# Fitting a helical minibinder to the acetyltransferase YpeA

A surface rich in charged and polar groups is already well served by water, and a binder must compensate for the water it displaces. The site considered here, on the acetyltransferase YpeA, posed that problem: its helices and loops mixed acidic, basic and amide side chains with a few hydrophobic ones.

Target sequence: MKTMPTIRQYADATDRIQVVELWRNVFGYETAHNEPNLAISKKIAINDGLFFVAVENEAIAGTIMAGYDGHRGWLYSVAVDPGKRLHGLGSALVHHAEKALAELGCMKVNLQLLDTNEATAAFYKSIGYAVEPRVSMGKLL

Starting minibinder, 67 residues: DDDDDDEELEKLLEEMYKILRKYKKDIKNDPGARRKFYKEMAKLFSKASNERMYDKLLDVLIKELKQ

All structures and outcomes were computed rather than measured, so every effect on binding should be read as a prediction. Each step made one edit to the parent, meaning the best design up to that point. The starting design could not be placed on YpeA with confidence.

## Step 1: Arg34Asn

Arg34Asn, in the binder's second helix, underperformed the parent in silico. It traded a long, positive side chain for a short, neutral amide. Neither version had a reliable placement on the target, so contacts could not explain the loss, and Arg34 stayed.

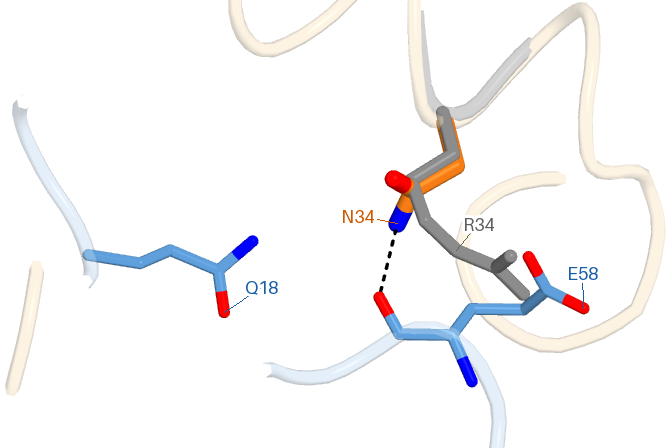
Arg34Asn near target Gln18 and Glu58, with the old binder laid onto the new pose, the old side chain in gray, the new one in orange and target residues in blue. Only one of the repeated predictions is pictured each time, with dashes for its possible hydrogen bonds; some don't hold up in repeat predictions, and the text doesn't count them.

## Step 2: Asp59Asn

Asp59Asn, in the third helix, left predicted binding about the same. The amide preserved the shape of aspartate while removing its charge, but the binder's position remained uncertain. The parent was retained.

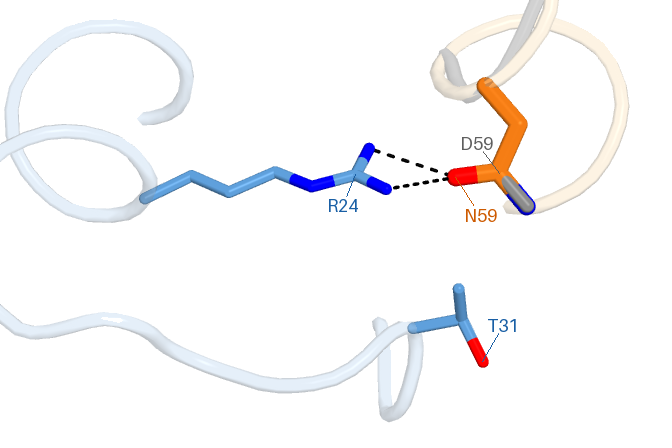
Asp59Asn beside target Arg24 and Thr31, with the old binder overlaid on the new pose.

## Step 3: Arg34Lys

With Arg34Lys, the binder was predicted to bind more weakly, and the edit was dropped. Lysine kept the positive charge on helix 2, suggesting that arginine's reach or its flat guanidinium group mattered too. No dependable pose was available to check that inference.

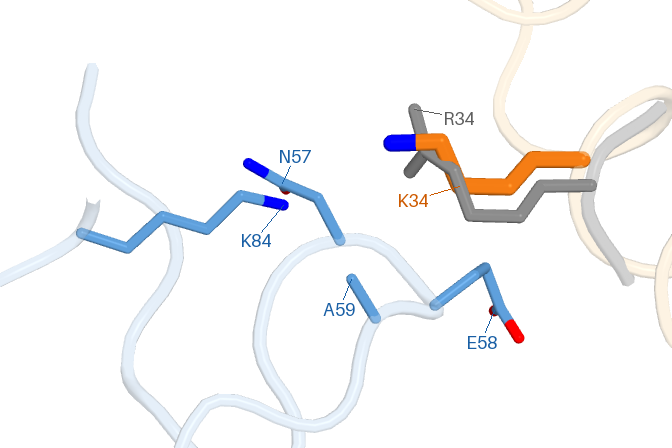
Arg34Lys with target Asn57, Glu58, Ala59 and Lys84.

## Step 4: Leu58Lys

Leu58Lys brought a predicted loss and was discarded. Replacing a hydrocarbon side chain on helix 3 with a charged one may have disturbed packing, although both complexes were too uncertain to show where.

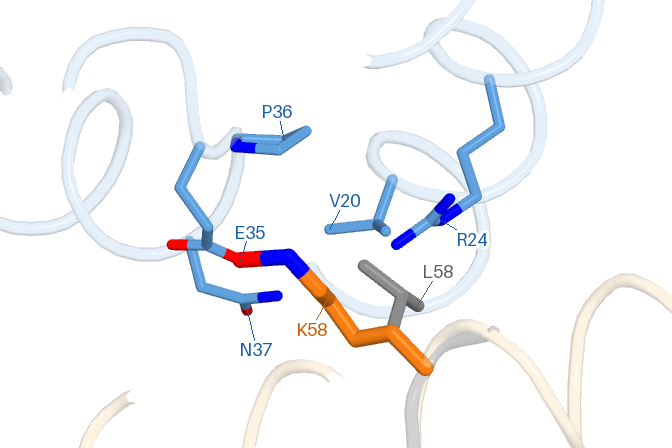
Leu58Lys near target Val20, Arg24, Glu35, Pro36 and Asn37, with the old binder superimposed on the new pose.

## Step 5: Leu65Phe

Leu65Phe, near the end of helix 3, was inferior by the score. The side chain stayed hydrophobic but became larger and aromatic. No credible binding arrangement emerged to explain the result, and leucine remained.

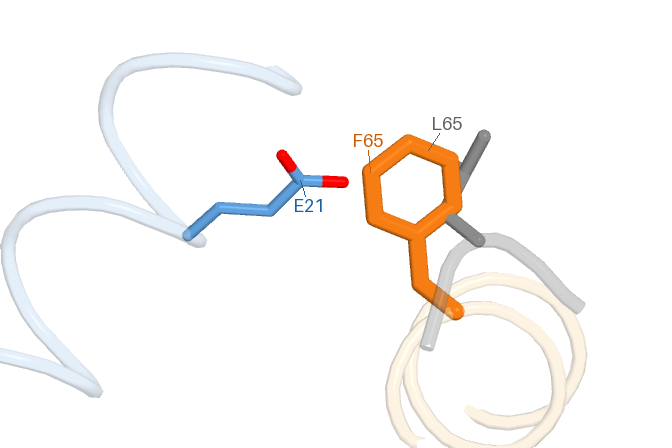
Leu65Phe beside target Glu21.

## Step 6: Ala42Leu

Ala42Leu was predicted to diminish binding and was set aside. A methyl group on helix 2 became a bulkier, branched hydrocarbon. With the pose unresolved before and after, crowding was only one possible cause.

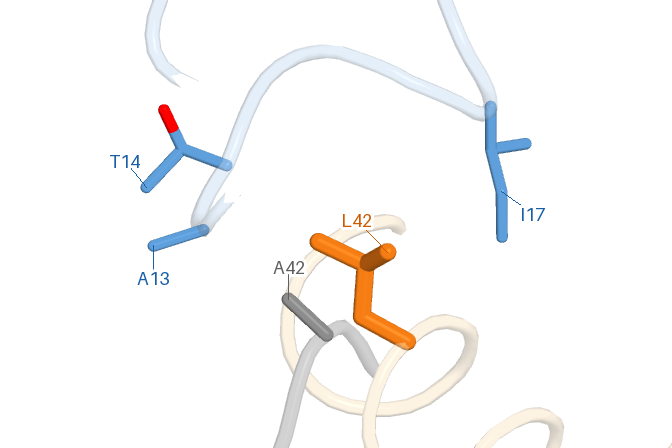
Ala42Leu with target Ala13, Thr14 and Ile17.

## Step 7: Ile62Asp

The helix 3 edit Ile62Asp underperformed in silico, so the starting design remained the parent. Aspartate is costly to bury and favors helices less than isoleucine does. Either property might have contributed, but neither design offered trustworthy contacts.

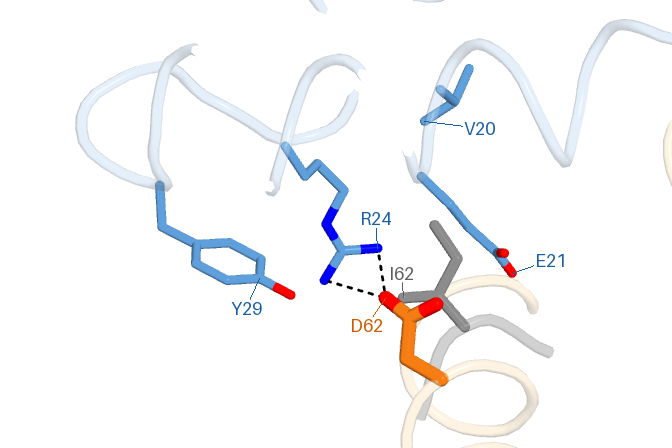
Ile62Asp with target Val20, Glu21, Arg24 and Tyr29.

## Step 8: Asp55Asn

Asp55Asn produced a predicted gain and became the new parent. Whereas the Asp55 design had no reliable placement, Asn55 on helix 3 rested against target His33 and hydrogen-bonded to target Asn34 and Asn37.

An amide can both donate and accept hydrogen bonds, while a carboxylate only accepts them. That versatility, along with the removal of a negative charge facing an acid-rich site, plausibly helped the binder settle.

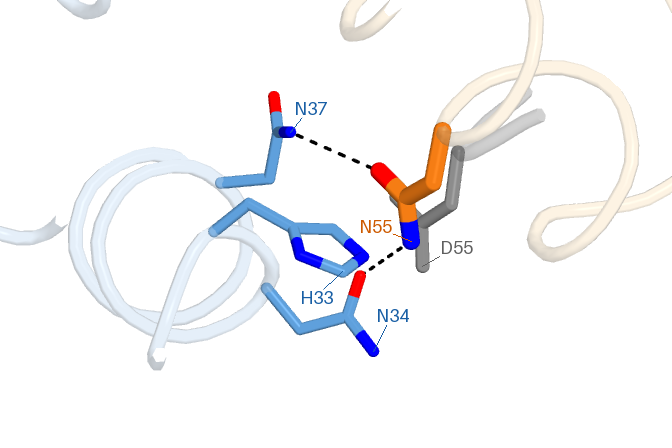
Asp55Asn with target His33, Asn34 and Asn37.

## Step 9: Leu61Phe

The Leu61Phe variant was predicted to bind more weakly than its new parent and was rejected. Leu61 on helix 3 had lain against target Ile17, but with phenylalanine the whole pose became uncertain again. The rigid ring may have fitted poorly where the aliphatic side chains had met.

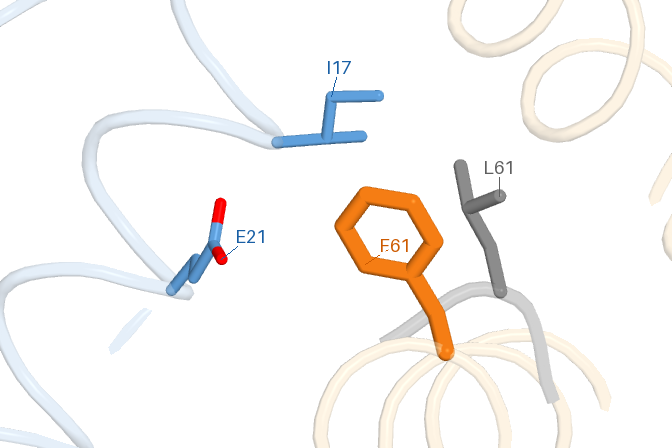
Leu61Phe near target Ile17 and Glu21.

## Step 10: Tyr54Trp

Tyr54Trp outperformed the parent in silico by a wide margin and was carried forward. Tyr54 on helix 3 had touched target Arg16. Tryptophan kept that contact and extended across target Ile17, Val20 and Asn37, so its broader ring system probably covered this partly hydrophobic patch more completely.

The surroundings shifted as well. Binder Leu58 gained contact with target Arg24, binder Ile62 moved from that arginine to target Glu21, and binder Glu51 came close to the similarly charged target Glu35.

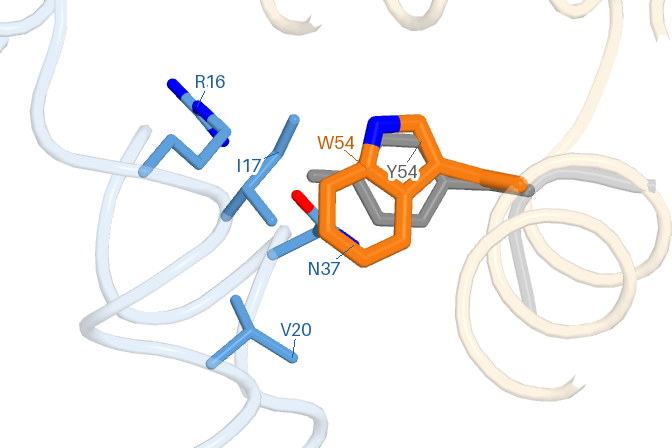
Tyr54Trp with target Arg16, Ile17, Val20 and Asn37, the old binder being laid onto the new pose.

## Step 11: Phe45Trp

Phe45Trp caused a large predicted loss and was not kept. Both rings on helix 2 contacted target Ile17, but after the edit binder Trp54 lost its packing against target Ile17 and Val20, and binder Leu58 parted from target Arg24.

New contacts appeared: binder Tyr38 hydrogen-bonded to target Glu21, while binder Met41 and Ile62 reached target Ile17 and Arg24, respectively. The larger ring seemed to have displaced more valuable packing than it created.

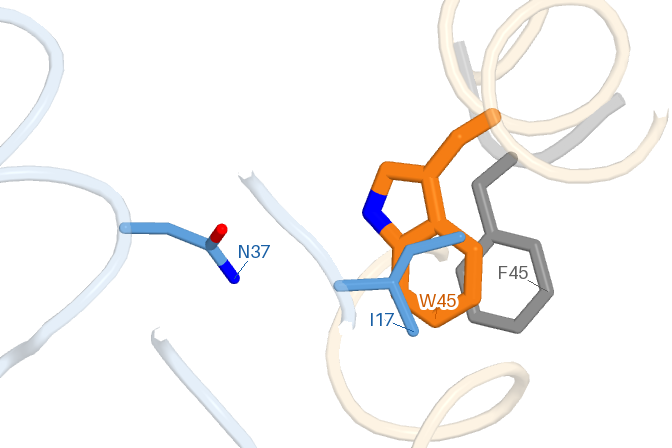
Phe45Trp beside target Ile17 and Asn37.

## Step 12: Lys39Phe

By the score, Lys39Phe was inferior to the parent, which was retained. Lysine and phenylalanine both leaned on target Thr14 from helix 2. The ring found no new partner, and the contacts did not account for the decline.

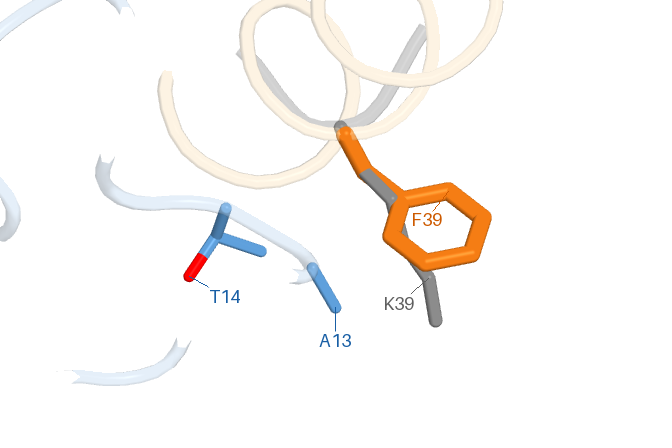
Lys39Phe with target Ala13 and Thr14.

## Step 13: Pro31Ser

Pro31Ser was predicted to diminish binding sharply, so proline stayed. Both residues sat against Asn57 and Glu58 in a target loop, leaving no change of partners to explain the result. Proline restricts the backbone, and its rigidity may have helped to position the beginning of helix 2.

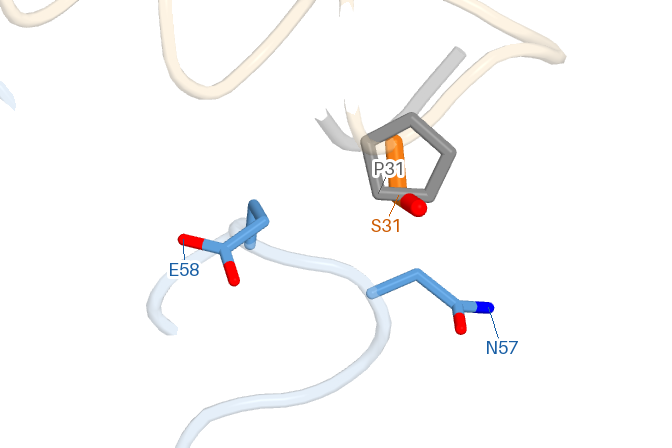
Pro31Ser next to target Asn57 and Glu58.

## Step 14: Ile62Thr

Ile62Thr roughly matched the parent in silico and was not adopted. On helix 3, isoleucine's packing against target Glu21 gave way to a hydrogen bond from threonine to the same residue. The bond may only have repaid the lost packing and the cost of drawing polar groups out of water.

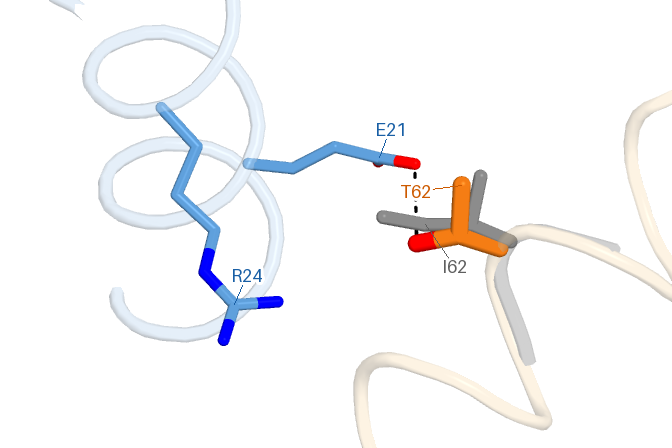
Ile62Thr with target Glu21 and Arg24.

## Step 15: Ala42Asn

With Ala42Asn, the binder was predicted to bind far more tightly, and this design became the parent. Alanine had only grazed target Ala13 and Ile17. Asparagine nestled against target Ala13, Thr14 and Ile17 and hydrogen-bonded to the backbone of target Thr14, Arg16 and Ile17. Its neighbor on helix 2, Met41, also gained contact with target Ile17.

Here a target loop ran into a helix, an arrangement that often leaves backbone groups without partners. A small amide suits such a spot. Since leucine had brought a predicted loss at this position, albeit in an earlier parent, hydrogen bonding was a likelier explanation than added bulk.

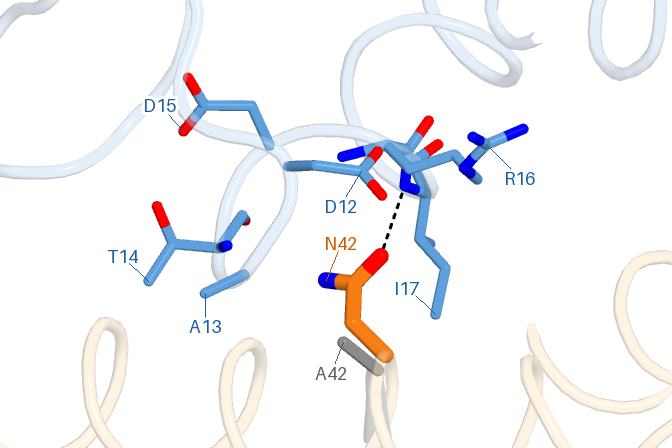
Ala42Asn with the target stretch from Asp12 to Ile17.

## Step 16: Tyr38Ser

Tyr38Ser greatly underperformed in silico and was discarded. Tyrosine on helix 2 had covered target Ile17 and Gln18, whereas serine touched target Thr14 instead. Binder Pro31 also lost contact with target Asn57, and binder Arg34 with target Ala59. The ring therefore appeared both to supply packing and to help seat the nearby end of its helix.

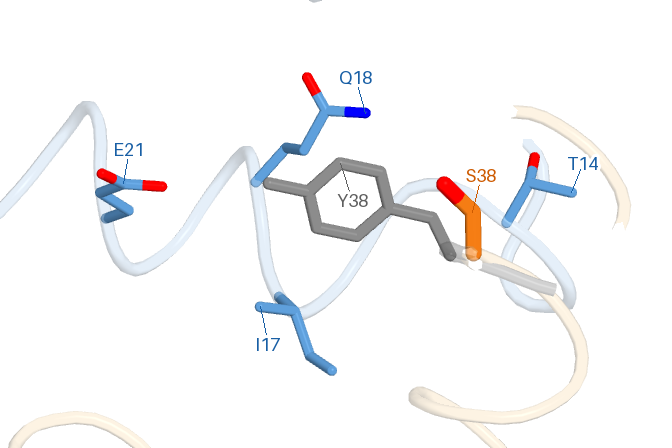
Tyr38Ser with target Thr14, Ile17, Gln18 and Glu21.

## Step 17: Glu51Asn

Glu51Asn was predicted to boost binding and was carried forward. Glu51 on helix 3 had packed against and hydrogen-bonded to target Asn37, but its negative charge lay close to that of target Glu35. Asparagine preserved the bond to Asn37, added a hydrogen bond to Glu35 and rested on target Leu38. The edit probably helped by turning a repulsive neighbor into a partner.

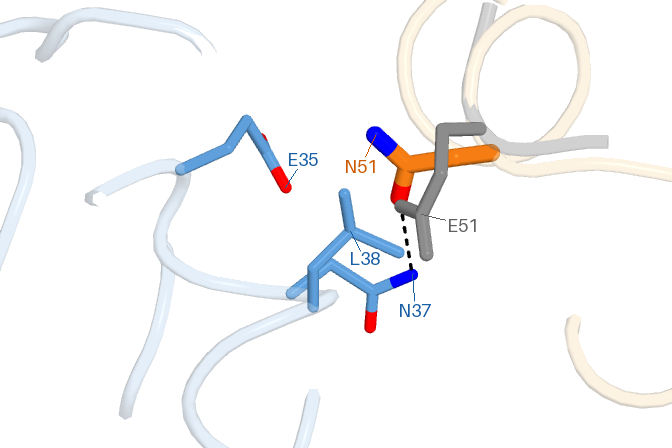
Glu51Asn with target Glu35, Asn37 and Leu38.

## Step 18: Leu58Ile

Leu58Ile was about level with the parent by the score, and leucine was kept. Moving the side chain's branch point shifted its packing from target Val20 and Arg24 to target Ile17. Meanwhile, binder Tyr38 gained packing and a hydrogen bond with target Glu21. These changes apparently offset one another.

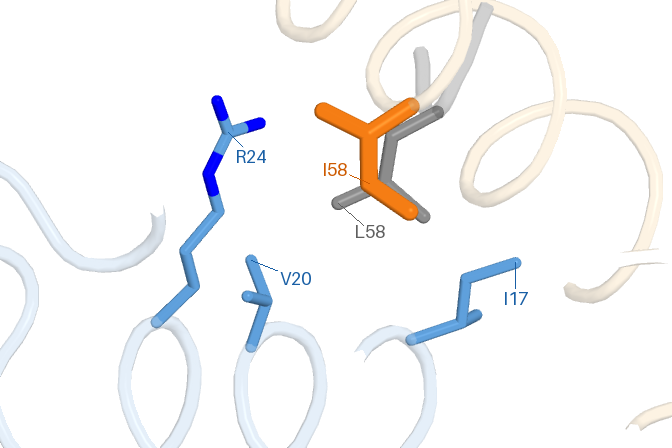
Leu58Ile with target Ile17, Val20 and Arg24.

## Step 19: Lys39Glu

Lys39Glu made no appreciable difference to predicted binding and was not adopted. Both side chains lay against target Thr14, so the sign of the charge seemed unimportant. Taken with the predicted loss for phenylalanine, this suggested a preference for a flexible, polar residue at this position on helix 2.

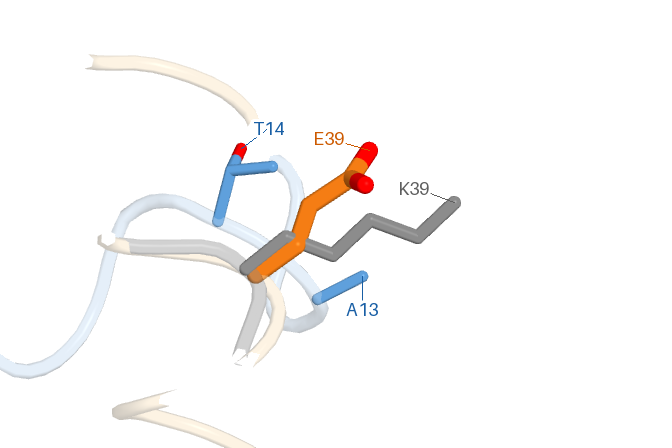
Lys39Glu beside target Ala13 and Thr14.

## The resulting design

The best design came from step 17 and combined Ala42Asn, Glu51Asn, Tyr54Trp and Asp55Asn. It far outperformed the starting design in silico, and its interface was modeled with confidence.

Final sequence: DDDDDDEELEKLLEEMYKILRKYKKDIKNDPGARRKFYKEMNKLFSKASNNRMWNKLLDVLIKELKQ

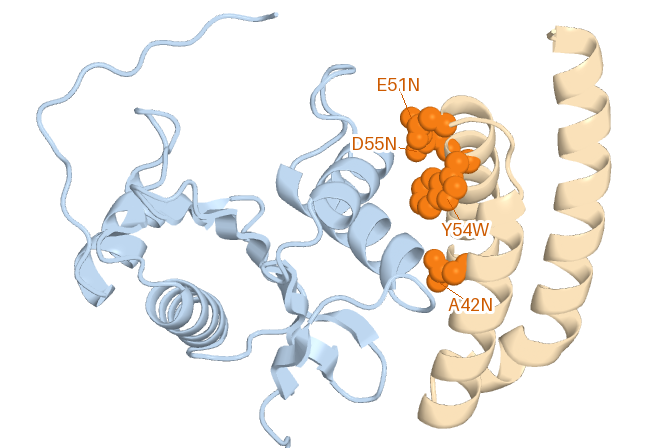
The whole final complex, with YpeA in pale blue, the binder in pale orange and the side chains that differ from the start as orange spheres.

## What the predictions favored for YpeA

The predictions favored a hydrophobic cluster around target Ile17, formed by binder Tyr38, Met41 and Phe45 from helix 2 and Trp54 and Leu61 from helix 3. Binder Leu58 extended the packing over target Val20 and Arg24. Size had to suit each position: tryptophan was preferred at 54, tyrosine at 38, phenylalanine at 45 and leucine at 61, while 58 accepted leucine or isoleucine.

Around that cluster, neutral amides were favored. Binder Asn42 engaged the target backbone, and binder Asn51 bonded to target Glu35 and Asn37. Binder Asn55 ended up hydrogen-bonded to target Arg24, Tyr29 and Glu35, which differed from its initial partners, so the preference for an amide was clearer than its exact geometry.

Toward the edges, binder Pro31, Arg34 and Arg35 lay against target Glu58, with Arg34 also bonding to the backbone of target Asn57. Binder Asp59 formed a salt bridge with target Arg24, although its charge had seemed dispensable before the pose settled. There was some freedom at binder position 39, which accepted either charge, and at 62, which accepted isoleucine or threonine.

The predictions argued against larger side chains at binder positions 45 and 61, serine in place of Pro31 or Tyr38, phenylalanine at 39, and acids at 51 and 55 near target Glu35. Replacing binder Arg34 or introducing Leu42, Lys58, Asp62 or Phe65 was also disfavored, though these edits were tested only in the starting design. Overall, the modeled site rewarded closely fitted packing around its Ile17, bordered by uncharged side chains able to hydrogen-bond to its backbone and polar groups.